# Mutations of an antibody Fv against a RelE/ParE family toxin

The starting design was an antibody Fv modelled across a helical face and the N-terminal strand of its target, a type II toxin-antitoxin system RelE/ParE family toxin from Bacteroidota. All structures and binding outcomes here were computed, and none was measured.

Target: MVEVIWTKKALGQLERAVKYIQDEQGTSYAKIVLNKILDSTELLENHPNIGTIEPLLKHKKSEYRFLVVWSYKIIYRMTKSKVVISRVFHTSRDPKKLKGI

Starting design: VH: QVQLVQSGAEVKKPGASVKVSCKASGYDLFSAVINWMRQAPGQGLEWMGWIKVINEKTKYADKFQGRVTFTLDTSISTAYMELSRLRSDDTAVYYCARSDFNNPSSFAYWGQGTLVTVSS VL: DVVMTQSPLSLPVTLGQPASISCRSSQSLLYDPSYIRLHWYLQKPGQSPQLLIYKVSNRASGVPDRFSGSGSGTDFTLKISRVEAEDVGVYYCMQSYNGRATFGQGTKLEIK

Structure prediction before any mutation:
């Protein structure tokens, strides 16, 4: 079992995604998507390797993986003791949202 | 700055319910977790459970399961703890405390406490 | 549930002298060697509790460096290198594994 940590950037992206979904599709649907994202990242505590290795980040020192939850991609990196949720974004934004990771 | 302000003292009869409020203010409420504790007179601290602000998910200590309910009114940034079927041994000071996603169990900010007295 | 046992329950100390408080868990808190959810709180007379140390050894914001925490497995220690008058109160350890918290009984620190 590993500790799951969210970066400030990832939390900000999640908040903006939830607000966008609320504005476009209503609060009930936004809550459903939010809970699915949170449940999926909580699984990483016991199953840190279930995400797909991120091929665009193979050059990095840390191993980066991703989960896809409906239309949202969640990038995380693994350390010896932690899973670090690094990015959360709509899949249509994939290459742009990896910048600066 | 983060502040937690609780409702005032209450006197209740056995069998009644009490609802204690905890108004949160400050930065980063999206990731906040509101924890509830109590402290009987002359006794130690006892954890009752938590509610996550982000999705209103709750967890209750086994001792209180079925008697306690945590709720939120996010429009006024207020958490509530309701304890039902009160007994005299529920007399205590009730505290809310805030933690966050990355440190869900490090209660960095505490309310001032709410004395609930249960007597005949 | 994980039971947390503190000793001593009463700790009279001379100003300027060190103090040490022990906290023992009924089961190992070493679920992953890289993190242990063991915390310390201080409740000064007439006040709400305040976070002192989190995750065994990390001082909370504003906590003087005379406070330190250590330990692993089942045995944890809070040390005060030089007790000051403002340190009077009840000290609690707390574990929080698996989203469930339990407090120790408290250690009342007093000035002799």
């Amino acid at each position: 079992m590993v500790e799951v940590i969210w970066t400030k950037k990832a939390l900000g992206q999640l908040e903006r995604a939830v607000k966008y979904i609320q504005d476009e599709q209503g609060t009930s649907y936004a809550k459903i998507v939010l809970n699915k994202i949170l449940d999926s990242t909580e699984l990483l505590e016991n199953h840190p390797n279930i995400g797909t290795i991120e091929p665009l980040l193979k050059h990095k020192k840390s191993e980066y993986r991703f989960l896809v939850v409906w239309s949202y991609k969640i990038i995380y990196r693994m350390t010896k003791s932690k899973v670090v949720i690094s990015r959360v974004f709509h899949t249509s934004r994939d290459p742009k949202k990896l910048k600066g990771i | 700055q983060v502040q937690l302000v609780q409702s005032g003292a209450e006197v209740k009869k056995p069998g009644a319910s009490v609802k204690v409020s905890c108004k949160a203010s400050g930065y980063d409420l999206f990731s906040a977790v509101i924890n509830w504790m109590r402290q009987a007179p002359g006794q130690g601290l006892e954890w009752m459970g938590w509610i996550k602000v982000i999705n209103e998910k709750t967890k209750y200590a086994d001792k209180f399961q079925g008697r306690v309910t945590f709720t939120l009114d996010t429009s006024i940034s207020t958490a509530y703890m309701e304890l039902s079927r009160l007994r005299s041994d529920d007399t205590a000071v009730y505290y809310c405390a805030r933690s966050d996603f990355n440190n869900p169990s490090s209660f960095a900010y505490w309310g001032q406490g709410t004395l609930v007295t249960v007597s005949s | 549930d994980v039971v947390m046992t503190q000793s001593p329950l009463s700790l009279p100390v001379t100003l300027g002298q060190p103090a040490s408080i022990s906290c023992r868990s009924s089961q190992s808190l070493l679920y992953d060697p890289s993190y242990i959810r063991l915390h310390w709180y201080l409740q000064k007379p007439g006040q709400s509790p305040q976070l002192l140390i989190y995750k065994v050894s990390n001082r909370a914001s504003g906590v003087p460096d005379r406070f330190s925490g250590s330990g692993s497995g089942t045995d944890f220690t809070l040390k005060i290198s030089r007790v000051e008058a403002e340190d009077v109160g009840v000290y609690y350890c707390m574990q929080s594994y698996n989203g469930r918290a339990t407090f120790g009984q408290g250690t009342k620190l007093e000035i002799k």

Residues are numbered sequentially along each chain, not by an antibody scheme. Binder residues are marked heavy or light, and all others are the target's.

On the target's helices, heavy Phe30 lay against Leu14 and Glu15, and heavy Ile54 against Leu34 and Leu38. Heavy Asn55 touched Leu38 and hydrogen-bonded to Asn35, while heavy Lys52 and Lys57 formed salt bridges with Glu42. In CDR-H3, heavy Phe101 met Trp6, Leu11 and Leu38, and heavy Asn102 bonded to the Trp6 backbone. At the target's N-terminus, light Tyr31 and Tyr97 contacted Met1, light Tyr35 covered Val2 and Glu3, and light Lys55 paired with Glu3. Light Ser34 hydrogen-bonded to Ser81, and light Arg37 paired with Glu45.

1. The predicted effect of heavy Phe30→Ala + heavy Ser31→Trp on binding was neutral. Alanine gave up the ring's packing against Leu14 and Glu15. Where serine had only grazed Leu11, however, tryptophan covered all three residues and hydrogen-bonded to Glu15, so one aromatic side chain appeared to stand in for the other. Heavy Ile54 lost its contact with Leu38. The starting design remained the parent, the best so far and the basis for the next design.

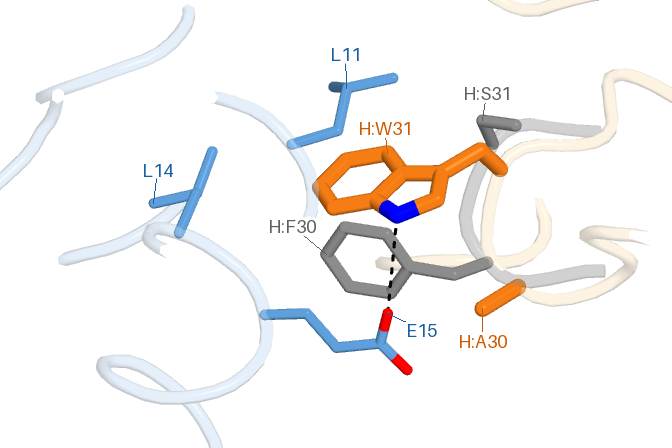
Heavy Phe30→Ala + heavy Ser31→Trp beside target Leu11, Leu14 and Glu15, with old side chains gray, new ones orange and target residues blue. The close-ups each come from a single predicted structure, whose polar contacts are dashed; the text follows the consensus of the predictions, so the two can differ.

2. The binder was modified through heavy Ile54→Leu + heavy Glu56→Asp, and its predicted affinity fell. Leucine kept the contact with Leu34 but not with Leu38. Aspartate formed a salt bridge with Lys31, which glutamate had hardly reached, but the pose shifted and heavy Lys52 parted from Glu42. The new charge pair apparently did not offset these losses.

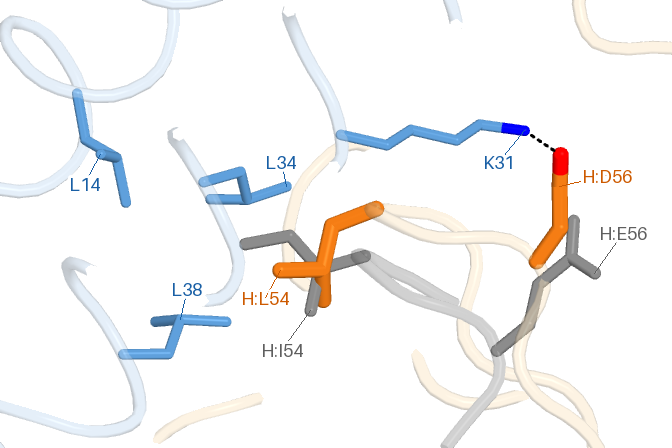
Heavy Ile54→Leu + heavy Glu56→Asp with target Leu14, Lys31, Leu34 and Leu38.

3. The heavy Ile54→Val + light Asp32→Trp design was compared with the parent, and its modelled binding was judged worse. The smaller valine met Leu34 and Asn35 instead of Leu34 and Leu38. Tryptophan lay against Met1 and bonded to its backbone, where aspartate had only brushed Met1 and Ser81. The binder shifted, bringing heavy Leu29 onto Lys31 and heavy Phe30 onto Val18 and Leu34. These gains may have mattered less than the original fit over Leu38.

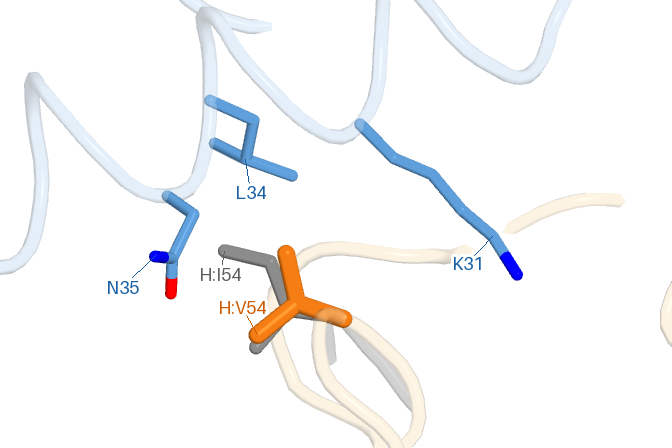
Heavy Ile54→Val with target Lys31, Leu34 and Asn35, the parent overlaid on the variant's pose.

4. Applied to the parent, heavy Ile54→Asn + light Asp32→Tyr was predicted to be highly detrimental. The binder could not be placed reliably, so no new contacts could be read. A polar amide would plausibly suit Leu34 and Leu38 less well than isoleucine, though the bulky tyrosine near Met1 may also have contributed.

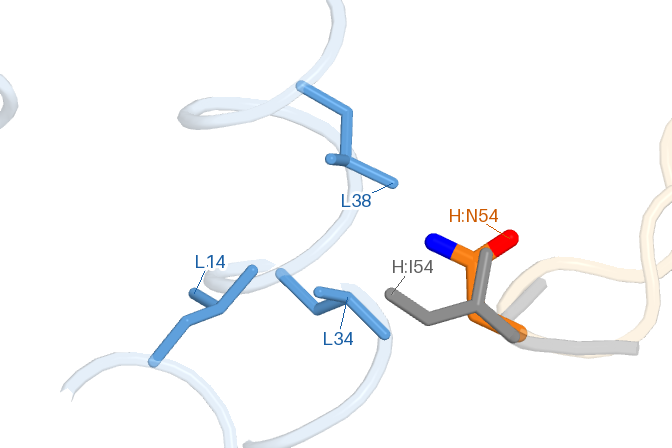
Heavy Ile54→Asn with target Leu14, Leu34 and Leu38, the variant overlaid on the parent's pose.

5. The computed effect of heavy Asn55→Gln + light Asp32→Asn was strongly detrimental, and the pose was uncertain. In the parent, heavy Asn55 bonded to Asn35 while resting on Leu38, whereas light Asp32 made only marginal contact. Glutamine's extra methylene may have misplaced the amide, but the two mutations could not be separated.

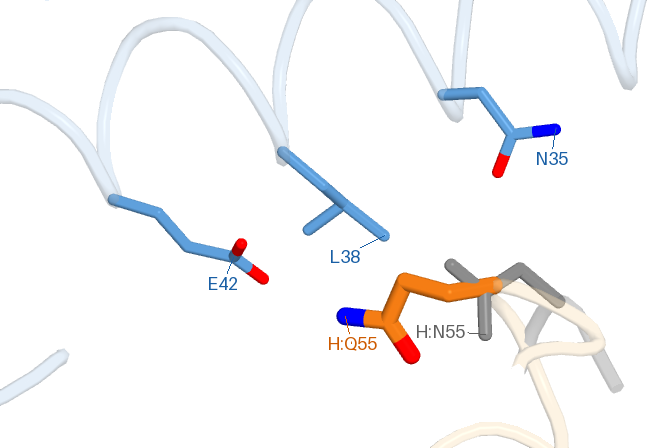
Heavy Asn55→Gln with target Asn35, Leu38 and Glu42, the variant overlaid on the parent's pose.

6. With light Pro33→Gly + light Ser34→Gly, predicted affinity rose. Proline had made no lasting contact, whereas light Gly33 formed a backbone-to-backbone hydrogen bond with Met1. Glycine has the amide hydrogen that proline lacks and allows more backbone conformations, which probably let CDR-L1 settle against the N-terminus. The serine's bond to Ser81 was lost, as was the salt bridge from heavy Lys52 to Glu42. This design became the parent.

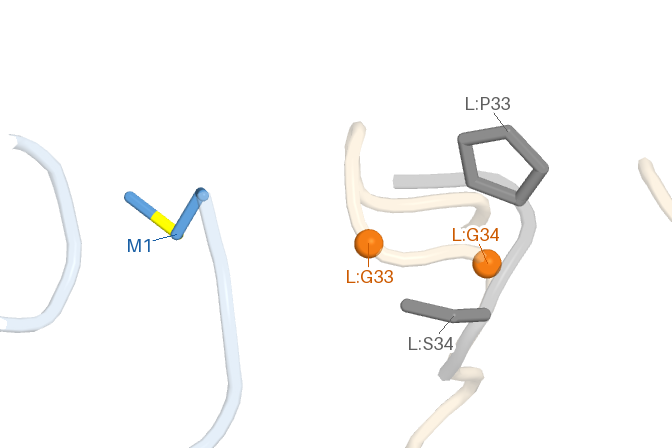
Light Pro33→Gly + light Ser34→Gly with target Met1, the parent overlaid on the variant's pose.

7. Set against this parent, heavy Asp28→Gly + light Tyr35→Phe was judged better in predicted binding. The aspartate had sat close to the similarly charged Glu15, and glycine, which made no steady contact, presumably relieved that repulsion. Phenylalanine covered Val2 and Glu3 as tyrosine had, suggesting that the hydroxyl was dispensable. Light Asp32 eased away from Met1. Both mutations were carried forward.

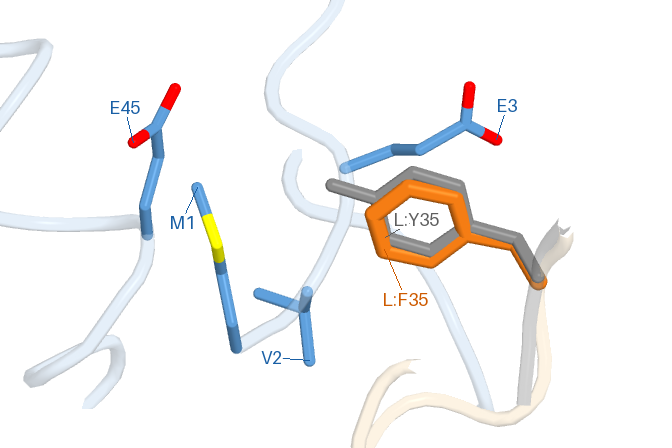
Light Tyr35→Phe with target Met1, Val2, Glu3 and Glu45.

8. In this binder, heavy Lys57→Arg + light Ile36→Thr was predicted to be neutral. The lysine no longer held a steady contact in the parent, and arginine gained a salt bridge with Asp39. Neither residue at light position 36 engaged the target, so the contacts did not explain why the bridge brought no benefit. The parent was retained.

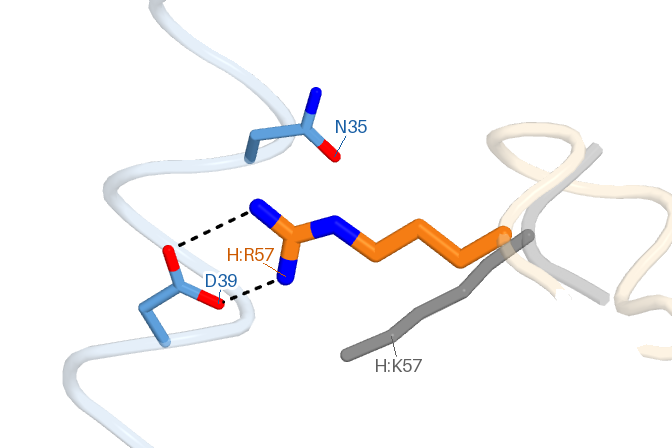
Heavy Lys57→Arg with target Asn35 and Asp39.

9. The effect of heavy Phe30→His + light Asp32→Gly on modelled binding was severely detrimental, and no dependable pose emerged. The more polar histidine may have been a poor substitute for phenylalanine against Leu14 and Glu15. The aspartate had scarcely touched Met1, but a third consecutive glycine could also have left CDR-L1 too loose.

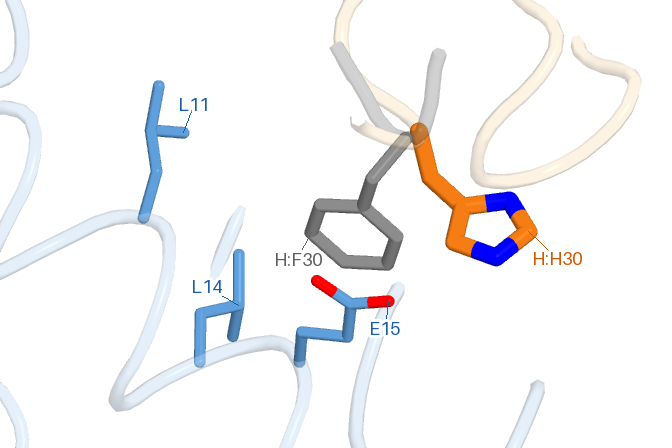
Heavy Phe30→His with target Leu11, Leu14 and Glu15.

10. The binder was altered by light Phe35→Asp + light Arg37→Gln, and its expected affinity fell. The ring's packing against Val2 and Glu3 gave way to a negative charge beside Glu3, probably an unfavorable exchange despite a new salt bridge with Lys82. Glutamine lost only the arginine's slight contact with Glu3.

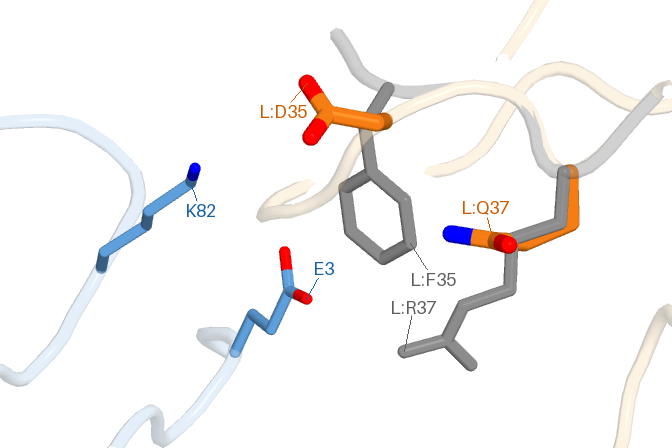
Light Phe35→Asp + light Arg37→Gln with target Glu3 and Lys82, the parent overlaid on the variant's pose.

11. The light Tyr31→Ser + light Asp32→Val design was assessed against the parent, and its predicted binding was worse. Serine lost the contact that tyrosine had made with Met1, while valine, like aspartate, only skimmed that residue. Aromatic rings pack well against methionine, making the missing ring the likelier cause.

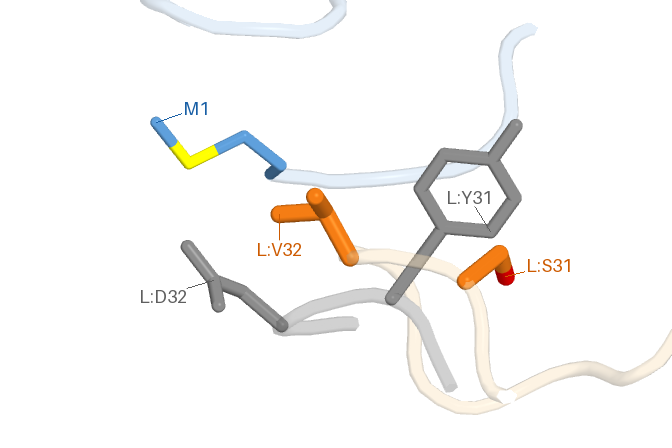
Light Tyr31→Ser + light Asp32→Val with target Met1.

12. Applied to the parent, heavy Lys57→Arg + light Ala101→Gly was predicted to be beneficial. Unlike the disengaged lysine, arginine lay along Asn35 and formed a salt bridge with Asp39. Light position 101 had no stable contact before or after. Because the same arginine had brought no net gain in design 8, the added Asn35 packing or an indirect effect of either light-chain mutation may have made the difference. This design became the parent.

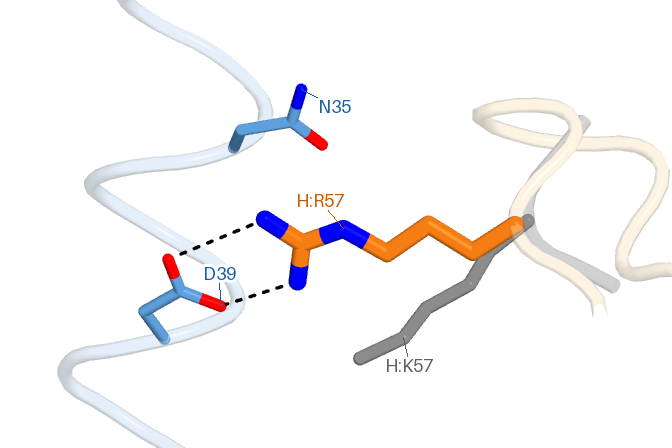
Heavy Lys57→Arg beside target Asn35 and Asp39.

13. The predicted effect of heavy Ser31→Gly + light Phe35→Asp was strongly unfavorable. Glycine removed the packing that serine by now made against Leu11. Aspartate again traded the ring's contacts with Val2 and Glu3 for a like charge near Glu3 and a bridge to Lys82. Weakening two separate patches may explain why the loss exceeded that of design 10.

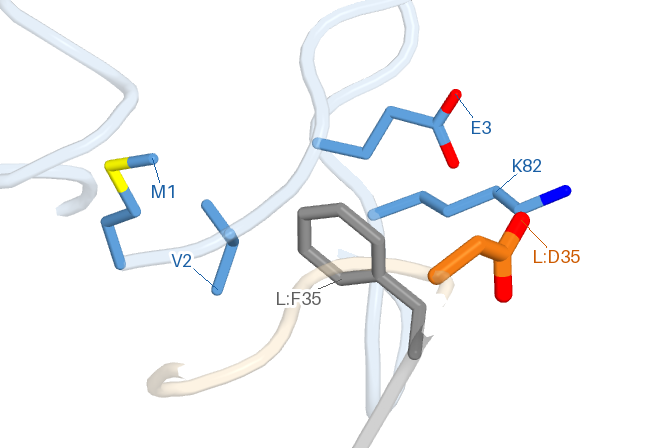
Light Phe35→Asp with target Met1, Val2, Glu3 and Lys82.

14. After modification by heavy Asn103→Tyr + light Asp32→Ala, computed affinity held steady. Neither asparagine nor tyrosine engaged the target, and alanine brushed Met1 much as aspartate had. The carboxylate of light Asp32 therefore seemed unnecessary. The parent was kept.

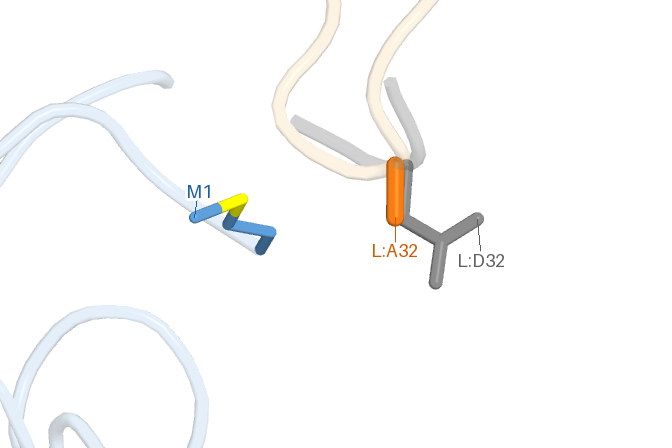
Light Asp32→Ala with target Met1.

15. Compared with the parent, the light Asp32→Ala + light Phe35→Asp design was predicted to bind worse. Alanine made only glancing contact with Met1 and Val2. Light Asp35 bridged to Lys82 and still touched Glu3, but it lost the packing against Val2 and brought two negative charges together. Since the alanine had been tolerated in design 14, the aspartate was probably responsible.

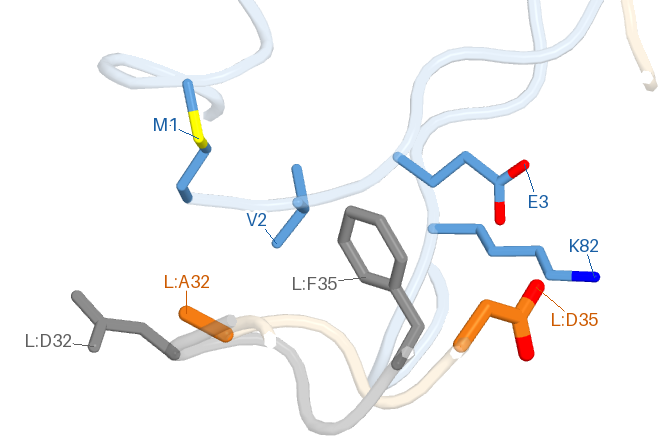
Light Asp32→Ala + light Phe35→Asp with target Met1, Val2, Glu3 and Lys82.

16. Introduced into the parent, light Tyr31→Ser + light Phe35→Asp was predicted to be very damaging to binding. Both rings covering Met1, Val2 and Glu3 were gone. Serine hardly reached Met1, and aspartate sat near Glu3, this time without a bridge to Lys82. The backbone bond from light Gly33 to Met1 also disappeared, suggesting that the rings had helped hold the loop in place.

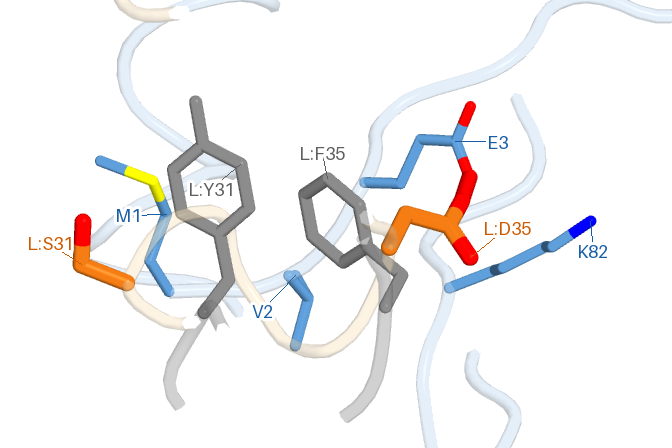
Light Tyr31→Ser + light Phe35→Asp with target Met1, Val2, Glu3 and Lys82.

17. The effect of heavy Ile54→Leu + heavy Asn55→Ile on predicted binding was highly detrimental. As in design 2, leucine held Leu34 but missed Leu38. Heavy Ile55 contacted Leu34, Asn35 and Leu38, yet its side chain could not replace the hydrogen bond to Asn35. Heavy Ser31 lost Leu11, while heavy Phe30 gained Val18 and light Asp32 closed on Met1. Added packing apparently did not make up for the lost polar bond and altered fit.

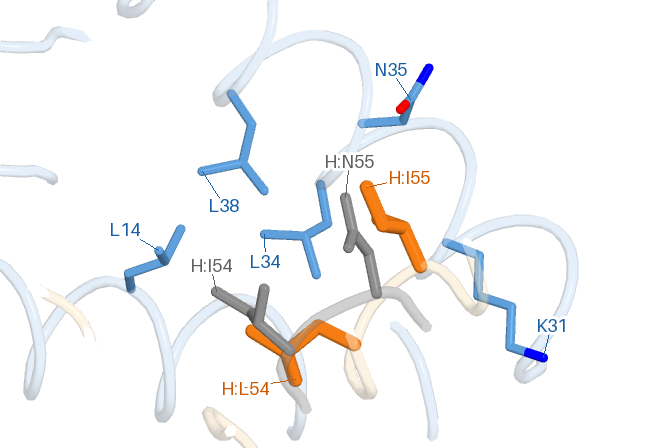
Heavy Ile54→Leu + heavy Asn55→Ile with target Leu14, Lys31, Leu34, Asn35 and Leu38.

Design 12 was the best overall, with a confidently modelled interface and far better predicted binding than the start. It carried heavy Asp28→Gly + Lys57→Arg and light Pro33→Gly + Ser34→Gly + Tyr35→Phe + Ala101→Gly.

Final design: VH: QVQLVQSGAEVKKPGASVKVSCKASGYGLFSAVINWMRQAPGQGLEWMGWIKVINERTKYADKFQGRVTFTLDTSISTAYMELSRLRSDDTAVYYCARSDFNNPSSFAYWGQGTLVTVSS VL: DVVMTQSPLSLPVTLGQPASISCRSSQSLLYDGGFIRLHWYLQKPGQSPQLLIYKVSNRASGVPDRFSGSGSGTDFTLKISRVEAEDVGVYYCMQSYNGRGTFGQGTKLEIK

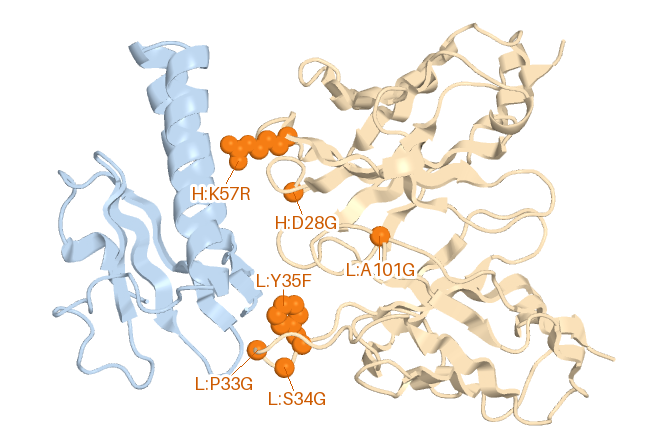
The final complex, with the target pale blue, the binder pale orange and side chains that differ from the start as orange spheres.

Because all mutations came in pairs, the target's preferences at single positions remained inferences. On the helices, the predictions favored an aromatic side chain over Leu14 and Glu15, supplied by heavy Phe30 or a neighboring tryptophan, with heavy Ser31 against Leu11. They favored heavy Ile54 spanning Leu34 and Leu38, the short amide of heavy Asn55 bonding to Asn35, and, alongside light Gly101, heavy Arg57 reaching Asp39. At the N-terminus they favored rings at light positions 31 and 35 and a flexible loop that offered its backbone to Met1. Heavy Phe101 and Asn102 around Trp6, and light Lys55 at Glu3, were still engaged in the final design but were never varied.

The predictions disfavored acidic side chains near Glu3 and probably Glu15, removal of the CDR-L1 rings, and every design that replaced heavy Ile54 or Asn55, even conservatively. A new salt bridge did not improve predicted binding where it came at the cost of this packing.